Client: Which surface of the target, a bacterial CoA-binding protein, does this nanobody cover?

Consultant: A patch of helices, loops and a little strand, where hydrophobic side chains lie beside a cluster of charged ones. All the complexes here are modeled, so structures and outcomes alike are predictions, not measurements.

Client: The target sequence is: MNPTEYGLIAVVGVSDNASKYGYKIFRDLLKAGYPVKGVNPKGGFVLGNRLYPSLDEIEKRPDLVITVIPPDATVAVIEQCNKLGIKTVWMQPGSESPAALKKAKLYGIKTVTACFMVQKGVW

The starting nanobody is: QVQLQESGGGLVQAGGSLRLSCVASGRIDDSNLMVWFRQAPGKERKFVAAIFGDTAWYAESVKGRFTISRDNAKNTVHLQMNSLKPEDTAVYYCHSYDIDKERKYWGKGTQVTVSS

Numbering is sequential along each chain, with no antibody scheme. Each variant is built on the best design so far, the template, and compared with it.

In the binder's CDR3, His95 grazes target Trp123, while Ile99 rests against Lys24 and Trp123 and hydrogen-bonds to Arg27 through its backbone. Does H95I/I99W leave binding unchanged?

Consultant: No, predicted binding goes down sharply, and no reliable pose emerges. Tryptophan may be too bulky there, or the histidine may be missed; the pair cannot separate these explanations. The template stays.

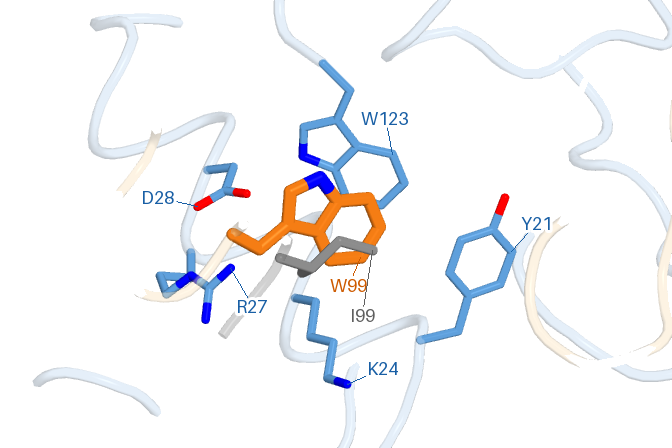
I99W laid onto the earlier pose near target Lys24, Arg27 and Trp123, with the old side chain gray, the new one orange and target residues blue. Throughout, dashed lines are the polar contacts of just the one model drawn; the text follows the consensus of the predictions, so the two can differ.

Client: Binder Thr55, in CDR2, touches target Pro93. Tyr97, in CDR3, lies against target Trp123 and hydrogen-bonds to Asp28. Is T55V/Y97M better, worse or a tie?

Consultant: Worse in the prediction, with the binder's placement uncertain. Both swaps remove a hydroxyl, and methionine also gives up a ring; any of these losses could matter.

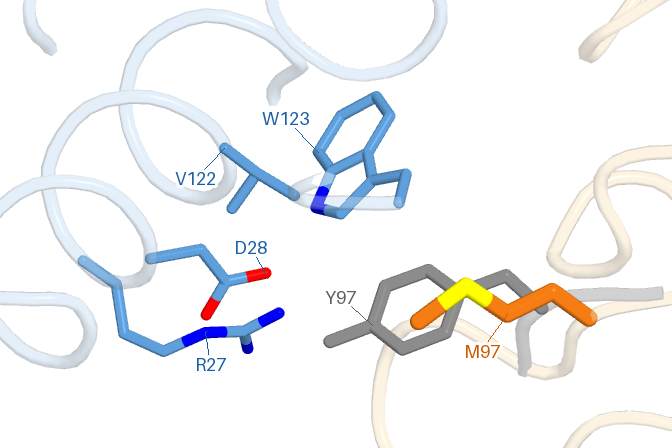
Y97M with target Arg27, Asp28, Val122 and Trp123.

Client: Binder Phe52, in CDR2, sits against target Tyr21, and Tyr97 still meets Asp28 and Trp123. Does F52Y/Y97K help, hurt or do neither?

Consultant: It is predicted to hurt, and the pose is unresolved. Lysine could in principle pair with Asp28, but target Arg27 is nearby and might repel it. The added hydroxyl at 52 could also be responsible.

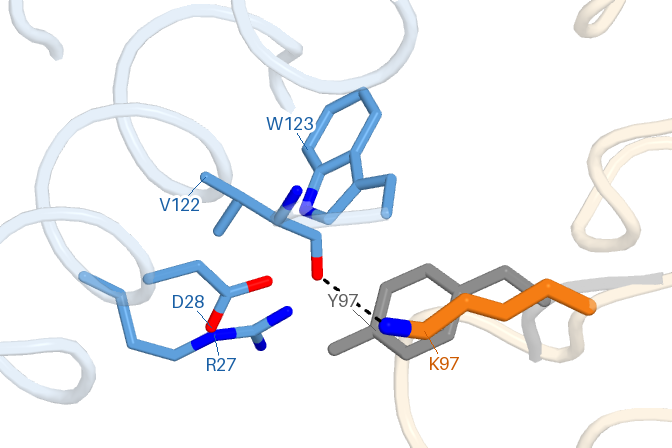
Y97K with target Arg27, Asp28, Val122 and Trp123.

Client: Back to binder Ile99, which contacts target Lys24, Arg27 and Trp123. What's the binding outcome of I99L?

Consultant: A predicted improvement. Leucine keeps the same packing and backbone hydrogen bond, and binder His95 now settles against Trp123. Moving the side chain's branch away from the backbone may let the loop fit more closely. This becomes the template.

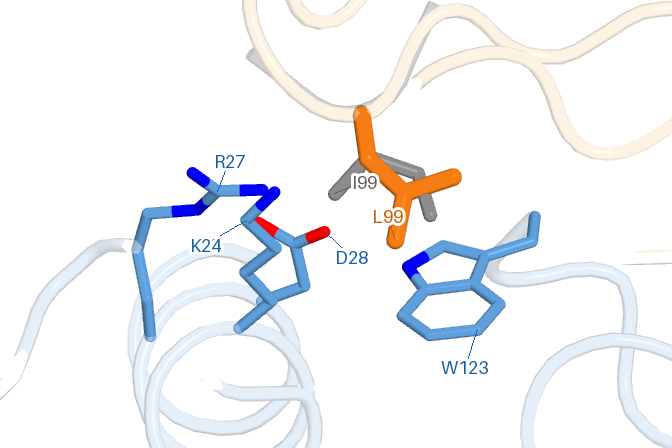
I99L with target Lys24, Arg27, Asp28 and Trp123.

Client: With binder Phe52 on target Tyr21, and Tyr97 on Asp28 and Trp123, does F52L/Y97I leave binding unchanged?

Consultant: No, computed binding goes down. Leu52 still reaches Tyr21 and Ile97 reaches Trp123, but the Asp28 hydrogen bond disappears, as does His95's packing. Branched chains may match these aromatic partners less well than flat rings do, though neither swap is isolated.

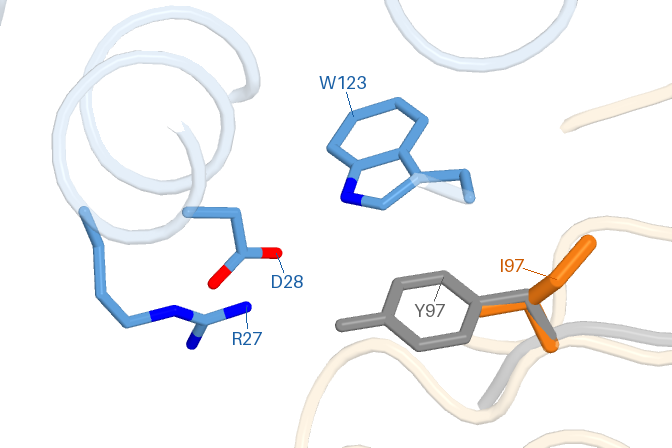
Y97I with target Arg27, Asp28 and Trp123.

Client: Take binder Tyr97 alone, with its contacts to target Asp28 and Trp123. How would you tag Y97W: better, worse or tie?

Consultant: Much worse, by prediction. No dependable pose forms, so there are no new contacts to read. Being aromatic is apparently not enough, and the double ring may be too large for the space.

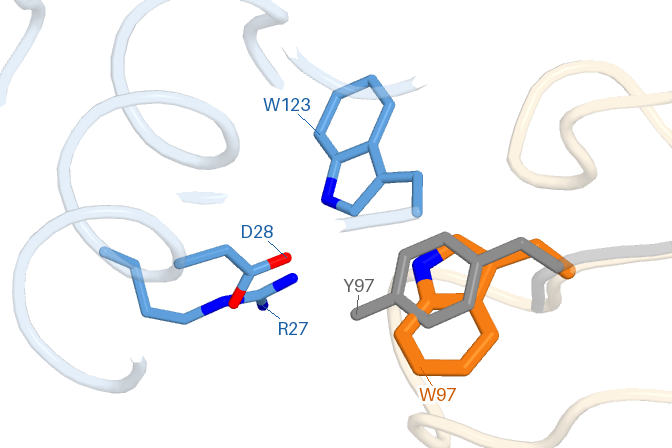
Y97W with target Arg27, Asp28 and Trp123.

Client: Binder His95 lies against target Trp123 in the template. Rate H95V: helps, hurts or neutral?

Consultant: It hurts badly in the model. Valine makes no lasting target contact. Binder Val35 leaves Val118, Tyr97 loses its bond to Asp28, and Glu102 shifts its packing from Arg27 to Lys31, while Phe52 picks up Lys24. Such scattered changes suggest that histidine helps set the binder's position.

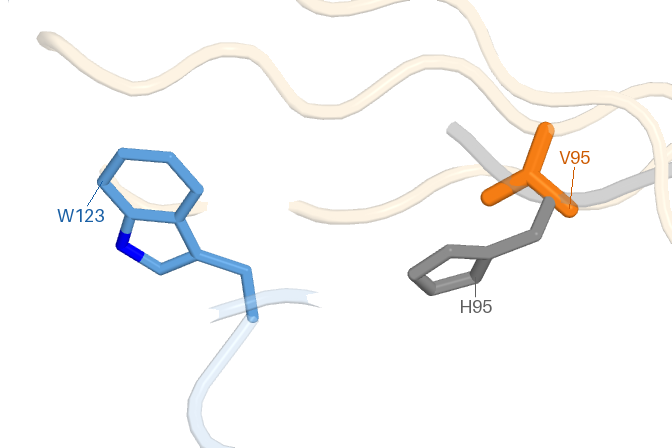
H95V with target Trp123.

Client: And what's the outcome of Y97A, which trims away the binder ring that meets target Asp28 and Trp123?

Consultant: A large predicted reduction. Alanine still touches Trp123 but cannot bond to Asp28, and binder Lys104 loses its hydrogen bond to the Val122 backbone. New contacts, from Phe52 to Lys24 and Glu102 to Lys31, do not compensate. A methyl group probably leaves too much space unfilled.

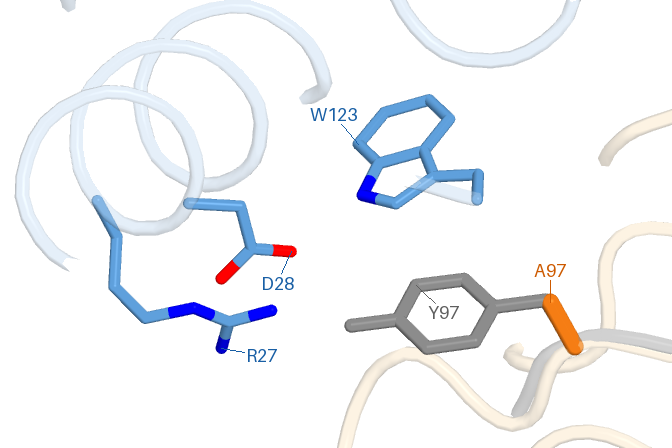
Y97A with target Arg27, Asp28 and Trp123.

Client: Binder Leu33, in CDR1, currently touches target Trp123, and Gly53, in CDR2, has no stable contact. Does L33I/G53R leave binding unchanged?

Consultant: No, predicted binding goes up. Ile33 spans Val118 and Trp123, while Arg53 makes no consistent contact. CDR2 engages more fully: Phe52 reaches Pro93, Thr55 hydrogen-bonds to Glu96, and Trp57 adds Ala114. In exchange, His95's packing goes, along with the bonds from Tyr97 to Asp28 and Leu99 to Arg27.

The binder seems to reseat, whether through isoleucine's shape or a CDR2 stiffened by losing glycine. Both swaps enter the template.

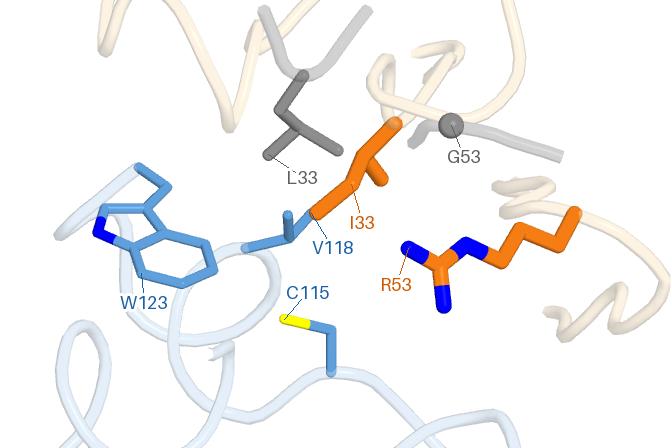
L33I/G53R with target Cys115, Val118 and Trp123.

Client: Binder Leu99 now lies against target Tyr21 and Trp123, with a backbone bond to Lys24. Lys104, also in CDR3, touches Trp123 and bonds to the Val122 backbone. Is L99E/K104W better, worse or a tie?

Consultant: Far worse, as computed, with no trustworthy pose. Glutamate puts a charge where leucine meets aromatic rings, and tryptophan replaces a flexible chain with rigid bulk. Either could be costly.

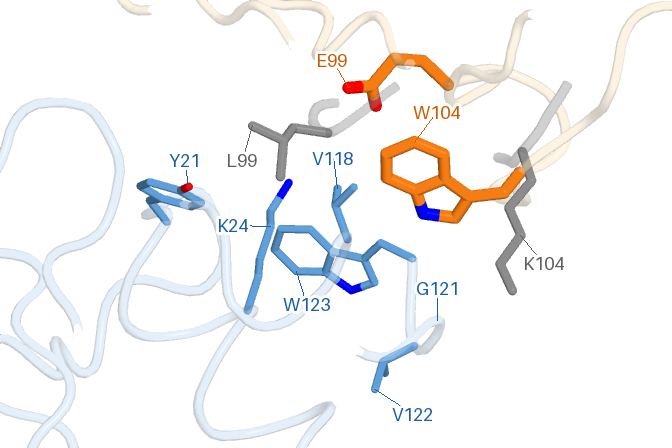
L99E/K104W laid onto the earlier pose near target Tyr21, Lys24, Val122 and Trp123.

Client: Binder Trp57 covers target Pro93, Ala114 and Cys115. Does W57Y help, hurt or do neither?

Consultant: It is expected to hurt considerably. Tyrosine keeps Pro93 and Ala114 but misses Cys115. Binder Phe52 also loses Tyr21, and Thr55 loses Pro93 and Glu96, although His95 gains a bond to the Trp123 backbone. Tryptophan's broad face probably anchors the whole CDR2 loop.

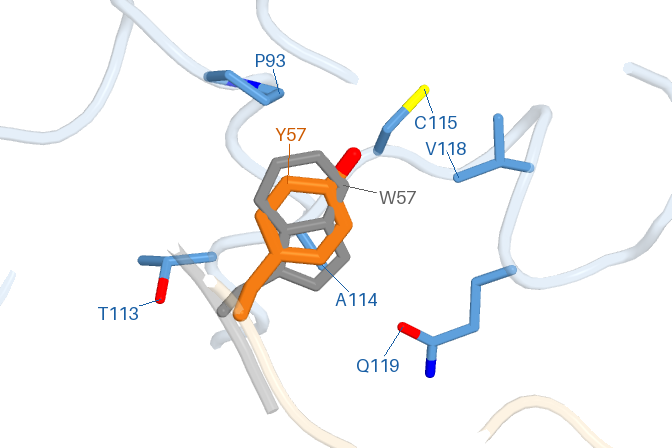
W57Y with target Pro93, Ala114, Cys115 and Gln119.

Client: Trp57 has those same contacts, and binder Asp100, in CDR3, only brushes target Lys24. What's the outcome of W57I/D100E?

Consultant: A steep predicted reduction, without a settled pose. Losing the large ring is a plausible cause, given the tyrosine result, but the longer acid at 100 may contribute.

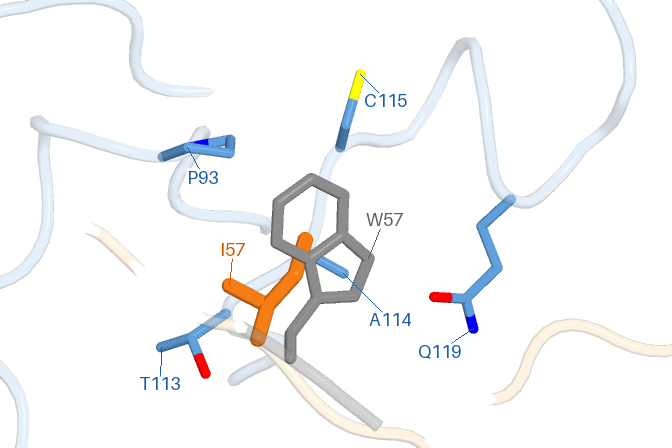
W57I with target Pro93, Ala114, Cys115 and Gln119.

Client: Binder Tyr97 now just packs against target Trp123, and Arg103, also in CDR3, has no regular partner on the target. Does Y97H/R103K leave binding unchanged?

Consultant: No, modeled binding goes up. His97 keeps the Trp123 contact, Lys103 has no steady partner either, and binder Val35 eases away from Val118. The contacts do not explain the gain. A compact ring may suffice now that the Asp28 bond is gone, but the credit belongs to the pair. Both join the template.

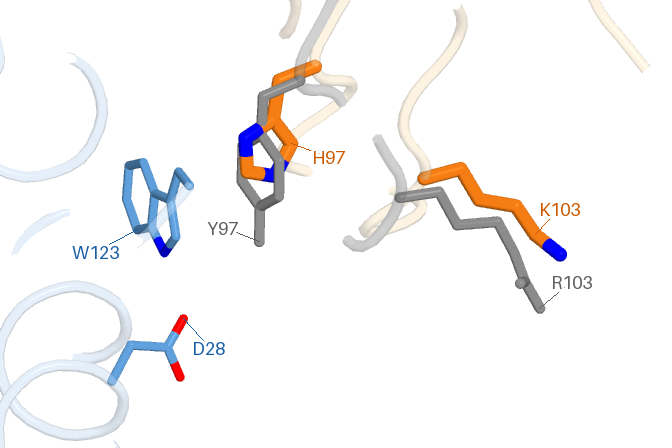
Y97H/R103K with target Asp28 and Trp123.

Client: Binder Val35, in CDR1, now skims target Val118, and Lys104 rests on Trp123. Tag V35I/K104T: better, worse or tie?

Consultant: Worse, according to the prediction. Ile35 does reach Val118, but Thr104 loses hold of the target. Lysine's long hydrocarbon stem may be worth more against Trp123 than the added packing, or isoleucine may crowd its neighbors.

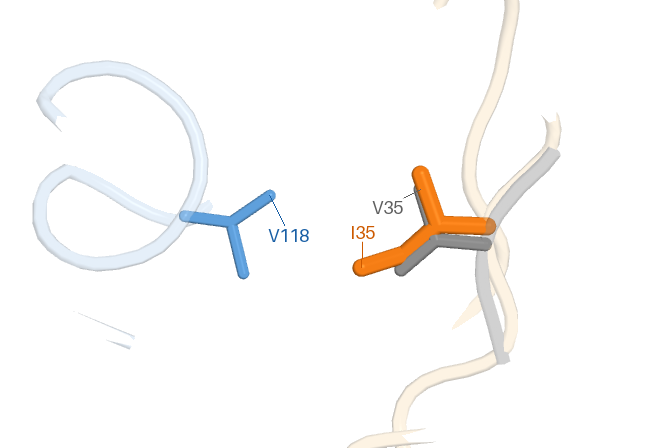
V35I with target Val118.

Client: Again binder Val35 is just within reach of target Val118, while Phe52 contacts Tyr21 and Pro93. How do you rate V35L/F52Y?

Consultant: It hurts greatly in the prediction, and the binder finds no clear placement. Both swaps add bulk, so crowding is possible. This is another loss involving F52Y, but that swap never appears alone.

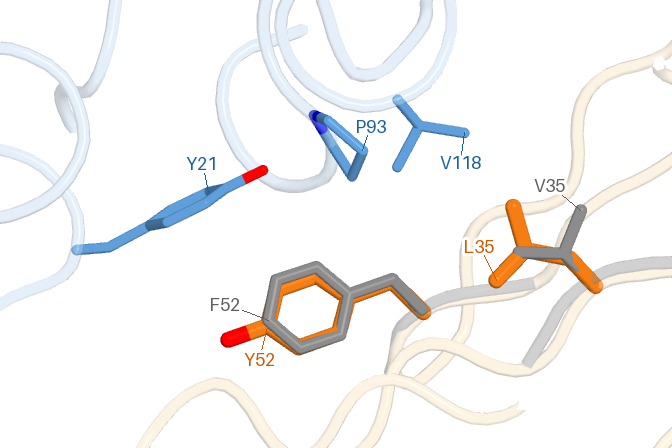
V35L/F52Y laid onto the earlier pose near target Tyr21, Pro93 and Val118.

Client: What's the outcome of F52N alone, replacing the binder ring that touches target Tyr21 and Pro93?

Consultant: A large computed reduction. Asparagine retains Tyr21 but not Pro93. Binder Ile33 loses Val118, and the hydrogen bonds from Thr55 to Glu96 and Trp57 to Gln119 break. CDR3 gains contacts with Lys24 and Arg27, including an Asp100 salt bridge to Lys24, but these fall short. A small polar group probably cannot replace a hydrophobic ring linking both partners.

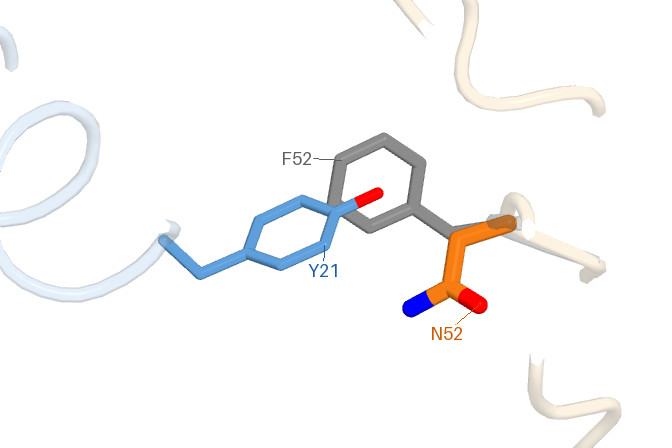
F52N with target Tyr21, the old binder laid onto the new pose.

Client: With binder Phe52 on target Tyr21 and Pro93, and His97 on Trp123, does F52V/H97N leave binding unchanged?

Consultant: No, predicted binding goes down a long way, and the pose is indeterminate. Each swap removes a ring facing an aromatic target residue, which may explain it, though their shares are unknown.

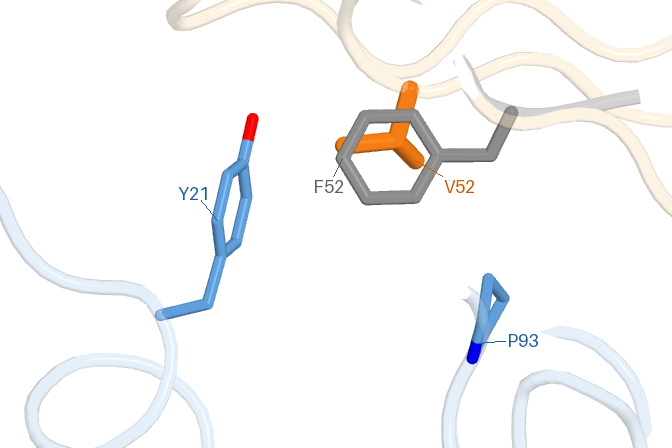
F52V with target Tyr21 and Pro93.

Client: Which design comes out best overall?

Consultant: The one carrying L33I/G53R/Y97H/I99L/R103K. It is predicted to bind far better than the start, with a confidently modeled interface. Its sequence is: QVQLQESGGGLVQAGGSLRLSCVASGRIDDSNIMVWFRQAPGKERKFVAAIFRDTAWYAESVKGRFTISRDNAKNTVHLQMNSLKPEDTAVYYCHSHDLDKEKKYWGKGTQVTVSS

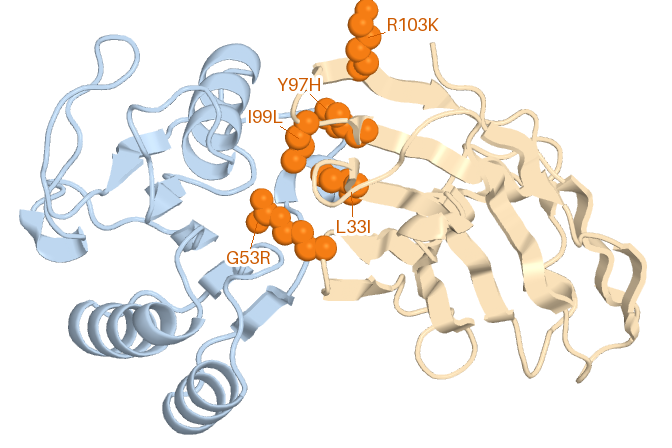
The final complex, with the target pale blue, the binder pale orange and side chains that differ from the start as orange spheres.

Client: So what does this target want from a binder?

Consultant: The predictions favor close packing in two areas. Around target Tyr21, Pro93, Ala114 and Cys115, they favor the binder's nonpolar Phe52 ring and broad Trp57, supported by hydrogen bonds from Thr55 to Glu96 and Trp57 to Gln119.

Around target Trp123, they favor medium-sized hydrophobic chains in binder Ile33 and Leu99, a modest ring at 97 and the long stem of Lys104, with His95 retained nearby. Framework Phe47 covers target Val118 and Gln119, and binder Glu102 forms salt bridges with Lys24 and Arg27 despite lying near Asp28; neither position is varied here. Arg53 and Lys103 arrive alongside other swaps, so their own value is unknown.

The predictions argue against shrinking 52 or 57, replacing His95 with a branched chain, or making 97 tiny or very bulky. From paired swaps only, they also caution against enlarging 35, putting charge or bulk at 99, and replacing Lys104.